# Interface chemistry of a minibinder for a Tubby C 2 family protein

The starting design is a 76-residue helical minibinder, modeled against a Tubby C 2 family protein from Eubacteriales.

Target sequence: MKYLIKAGKLYQIDNGRPGIKLACLKTPYYPIKKAILSPDGRIKLYADIKSCQGGEVSGERIYVLSDPLNQTVLSGIPIYSDNLSLLSGMSVNQIRLTMEHRLFDLFMRSTREYCIMDENSWVAVRLVHCTEGGWSVEADPVFSPFILMGLFIFCRYLDKENEFITD

Starting design: SALRLVFLLSKIFEKFKKGEISLQELKDDLRFDGFTSKKSVRKFLKKQPKGKAALKEFDKIVKEHPGVDWDNLDKD

The binder's first helix lies against target residues K160, E163 and F164. Its second helix sets F32 between the target's strands and helix, while binder residues D29 and D33 form salt bridges nearby. Its third helix touches target Y30. All structures and binding effects described here are computed, and none has been tested by experiment.

## 1. K15R and F32R

Binder K15 forms a salt bridge with target E163, and F32 packs against target L25, K34, I153, R156 and K160. With both changed to arginine, predicted affinity decreases sharply. The variant cannot be placed reliably on the target. A charge in the largely nonpolar surroundings of F32 is a plausible cause, but the edits are not separated.

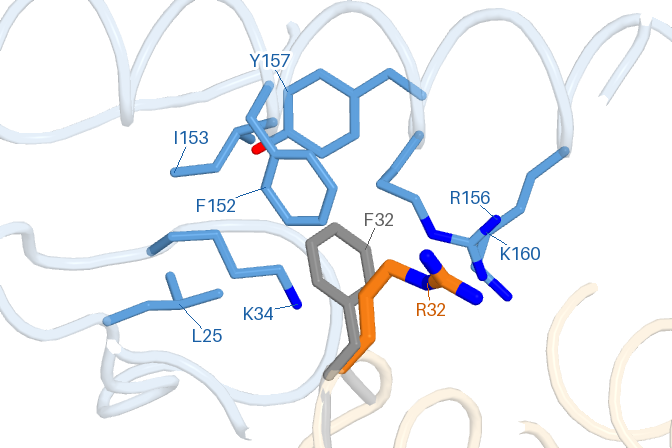
F32R, overlaid on the incumbent's pose, with the old side chain in gray, the new in orange and target residues including L25, K34 and I153 in blue. In every panel, a dashed line is a polar contact in that particular model; only those that persist from model to model count as bonds in the text.

## 2. R4M

Methionine replaces binder R4, which rests on target F164 near the like charge of R61. Predicted affinity is essentially unchanged, and the starting design remains the incumbent. M4 keeps the F164 contact, suggesting that a long, flexible chain can serve here without a charge.

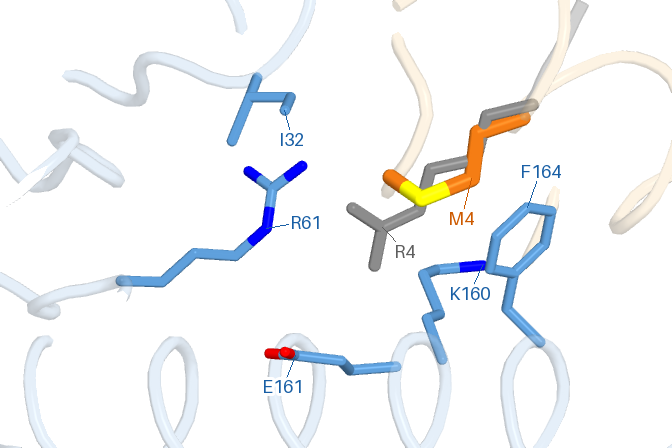
R4M beside target R61 and F164.

## 3. F7R and F32R

Arginines replace binder F7, which lies against target F164 and D167, and F32, in its pocket by target L25 and I153. This variant is far less likely to bind, by the model. No dependable pose emerges. Lost aromatic packing is a likely reason, although each edit's share is unknown.

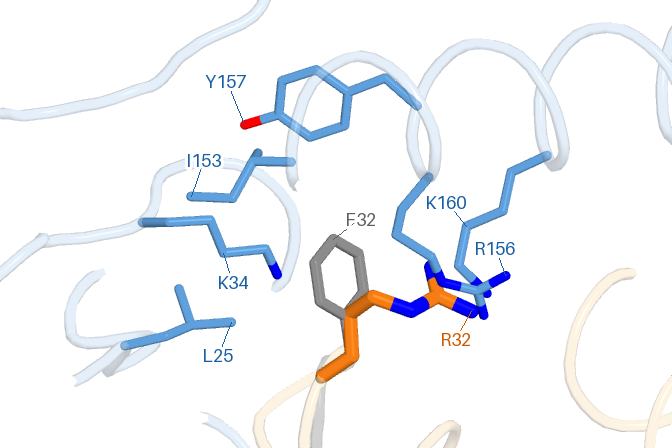
F32R, overlaid on the incumbent's pose, among target L25, I153 and R156.

## 4. D33E

Binder D33, which pairs with target K160, is lengthened by a methylene group. The edit is expected to reduce affinity. E33 only grazes target T27, P31, K34 and K160, and binder K11 loses its salt bridge to target E163. Since the charge is conserved, the placement of the carboxylate appears to matter.

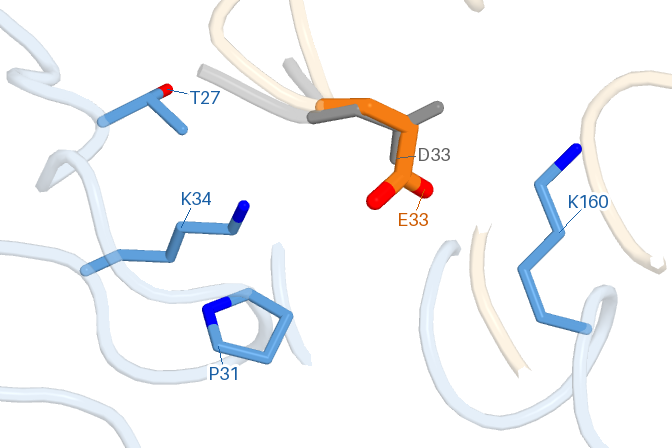
D33E with target T27, P31, K34 and K160.

## 5. F32D

Aspartate replaces binder F32, whose ring meets target L25 and I153 and the neighboring basic side chains. The result is a much poorer predicted binder, with no well-defined placement. This edit isolates position 32 and suggests that its pocket needs nonpolar bulk, despite the positive charges around it.

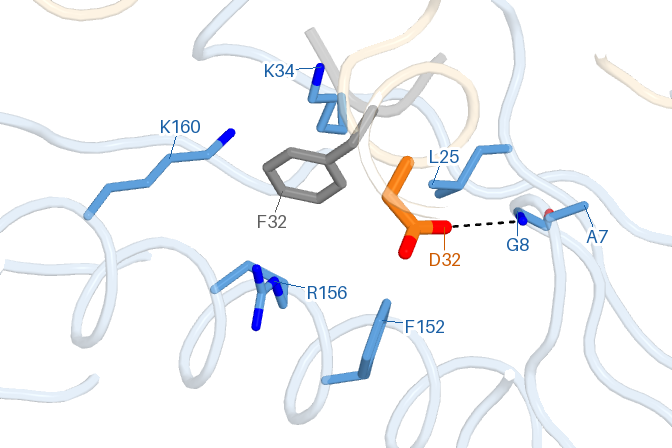
F32D among target L25, K34, R156 and K160.

## 6. R4L

Binder R4, next to target F164 and R61, becomes leucine. Predicted affinity decreases. L4 still touches F164, but the bridge from binder K11 to target E163 disappears. Given that methionine is tolerated, leucine's shorter, branched shape is a likelier cause than the missing charge.

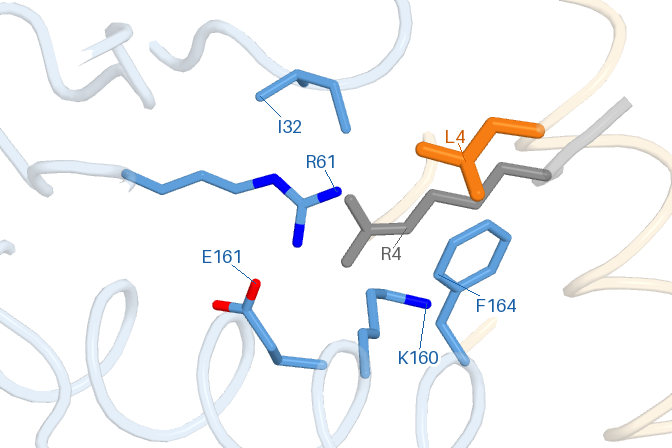
R4L near target R61, E161 and F164.

## 7. I12A

Binder I12, in the first helix, has no persistent target contact and is trimmed to alanine. By the model, the variant is more likely to bind, and it becomes the incumbent. A12 makes no lasting contact either, so the contacts do not explain the gain.

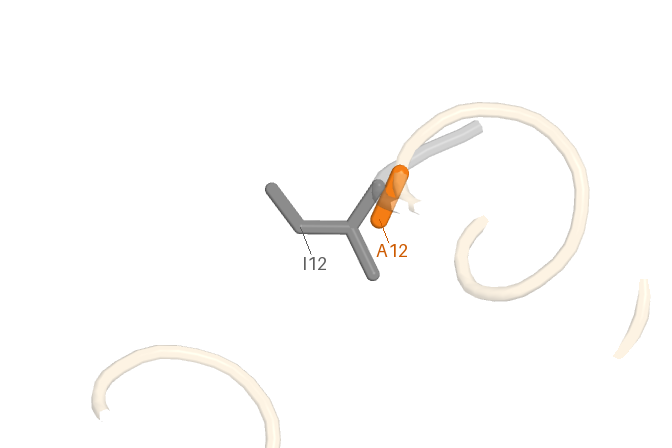
I12A, with no target residue near enough to be shown.

## 8. D33Y

With A12 carried forward, tyrosine replaces binder D33, the salt-bridge partner of target K160. This variant is a poorer predicted binder than the incumbent. It adopts a different pose, with Y33 against target R61 and F164 and making a backbone hydrogen bond with S51. The aspartate may help to hold the original orientation.

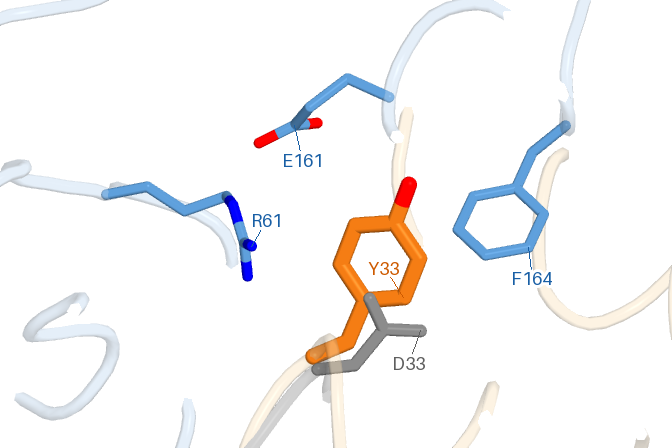
D33Y near target R61, E161 and F164, with the incumbent overlaid on the variant's pose.

## 9. D33H

Histidine takes the place of binder D33 opposite target K160. Predicted affinity decreases greatly. The pose again changes: H33 hydrogen-bonds to target R61, makes a backbone hydrogen bond with S51 and leans on F164. These contacts apparently cannot substitute for the short acid, though they leave unclear why histidine costs more than tyrosine.

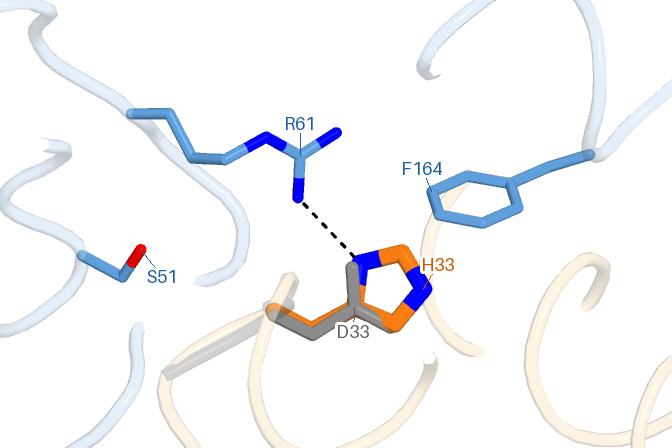
D33H near target S51, R61 and F164, with the incumbent overlaid on the variant's pose.

## 10. R4E

This edit reverses the charge of binder R4, which touches target F164 close to the positive R61. The model makes the variant less likely to bind. E4 does form a salt bridge with R61 and retains F164, but binder F32 loses a contact with target Y157 present in the incumbent. As with leucine, a shorter chain may fit less well, even with a complementary charge.

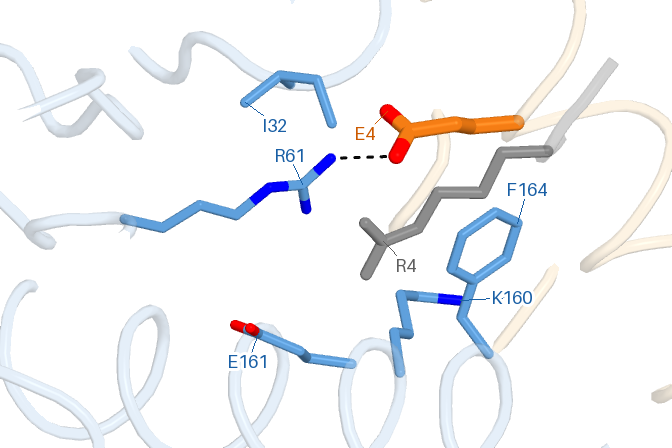
R4E with target R61, K160, E161 and F164.

## 11. D29Y

Binder D29, salt-bridged to target R156 and K160, becomes tyrosine. The edit is expected to reduce affinity severely, and no trustworthy pose is found. A bulky, neutral ring is probably ill suited to this highly charged surface.

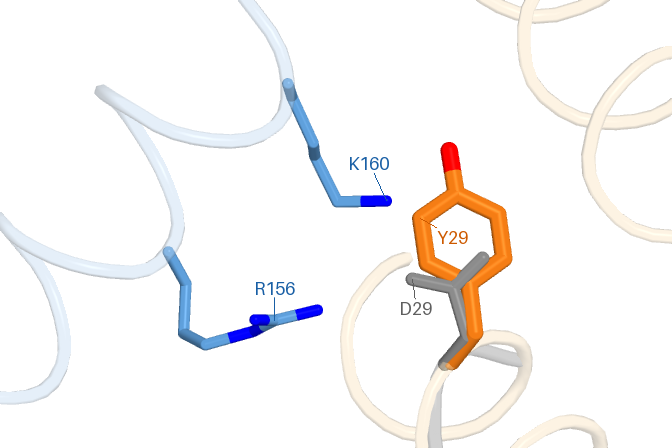
D29Y, overlaid on the incumbent's pose, beside target R156 and K160.

## 12. R4M and F32Y

Methionine replaces binder R4 at target F164, and F32 gains a hydroxyl within its pocket. The variant is a far poorer predicted binder. M4 touches target P31, I32 and F164. Y32 gains target F152 but loses I153, Y157, K160 and the backbone hydrogen bond with T27. Binder D29 also loses its bridge to K160, while binder Q24 and D28 gain contacts. R4M alone is neutral in the starting design, so a poorly accommodated hydroxyl is the likelier cause.

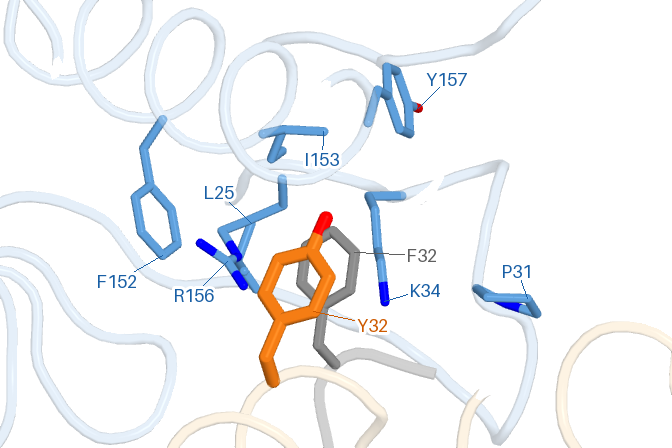
F32Y among target L25, K34, F152, I153 and Y157.

## 13. L8D and R31I

Binder L8, against target K160, E163 and F164, becomes aspartate, and binder R31, against target A7, becomes isoleucine. Predicted affinity increases, and both edits join A12 in the incumbent. D8 forms a salt bridge with K160 as binder D29 gives up its own, and I31 keeps the A7 contact. Binder F7 and K11 now pack against target E163, and Q24 against target K6. The new charge pair and a compact nonpolar group at A7 could each help, but neither is tested alone.

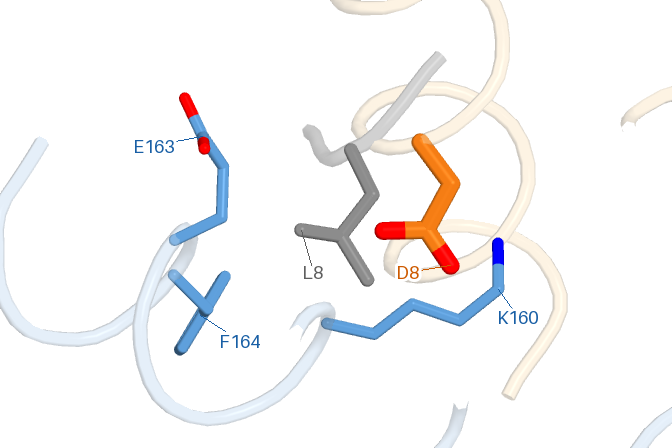
L8D beside target K160, E163 and F164.

## 14. I31F

Binder I31, resting on target A7, is enlarged to phenylalanine. This change is expected to reduce affinity, so isoleucine stays. F31 reaches target G8 as well as A7, but binder D28 loses its hydrogen bond to the A7 backbone. Binder Q24 leaves target K6, and the packing of binder D76 shifts from target K9 to K6. The rigid ring may displace its neighbors along this target loop.

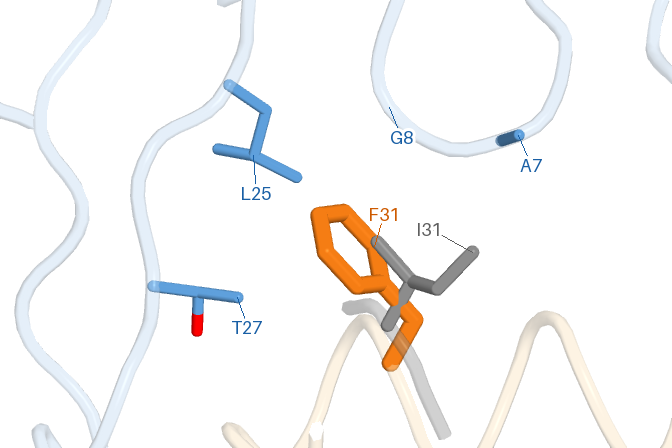
I31F with target A7, G8, L25 and T27.

## 15. D29R

Arginine replaces binder D29, now salt-bridged only to target R156. The variant is a better predicted binder and becomes the incumbent. R29 lies near the like charge of R156 but forms salt bridges with target D159 and E163. Binder E25 loses its hydrogen bond to target H129, and F32 its contact with target F152. The long, charged side chain seems to repay these costs by pairing with acids, which tyrosine cannot do through charge.

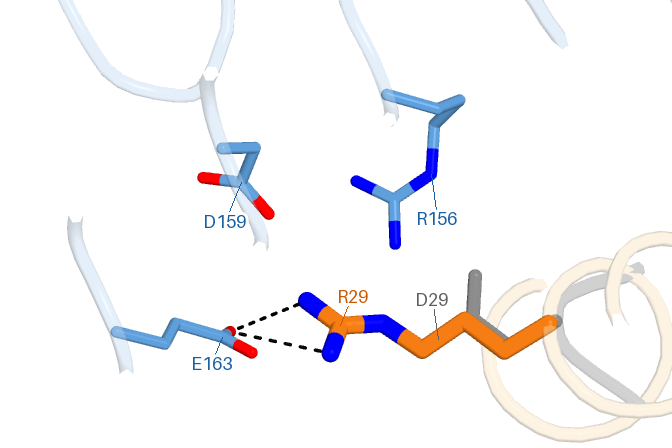
D29R beside target R156, D159 and E163.

## The resulting design and the target's preferences

The best design carries L8D, I12A, D29R and R31I. It is far more likely to bind than the starting design, by the model, and its interface is predicted with confidence.

Final design: SALRLVFDLSKAFEKFKKGEISLQELKDRLIFDGFTSKKSVRKFLKKQPKGKAALKEFDKIVKEHPGVDWDNLDKD

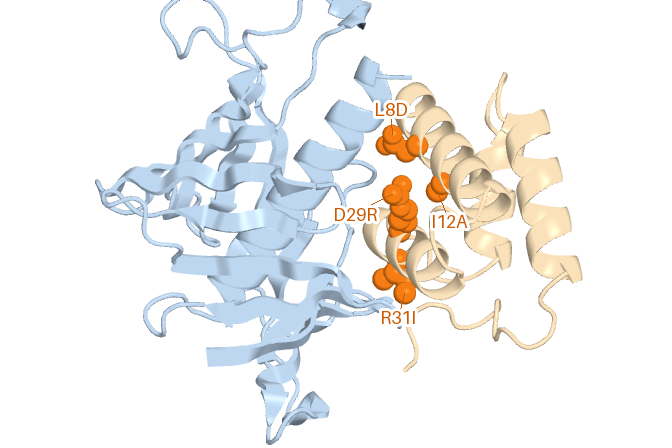
The whole final complex, with the target in pale blue, the binder in pale orange and side chains that differ from the start as orange spheres.

The predictions favor phenylalanine at binder position 32, in the pocket by target L25 and I153, and aspartate at 33, paired with target K160. Along the target's charged helix, they favor an arginine at binder position 29 that reaches D159 and E163, at least when an aspartate at 8 engages K160. That aspartate is favored together with isoleucine at 31, against target A7. Target F164 is covered by binder F7 and a long, flexible arginine or methionine at 4. Alanine is preferred to isoleucine at 12, outside the interface.

The predictions disfavor a charge, and probably a hydroxyl, at binder position 32, a longer acid at 33, aromatic rings at 29, 31 or 33, and leucine or glutamate at 4. An added salt bridge does not by itself raise predicted affinity, so each is best judged alongside the contacts that change around it.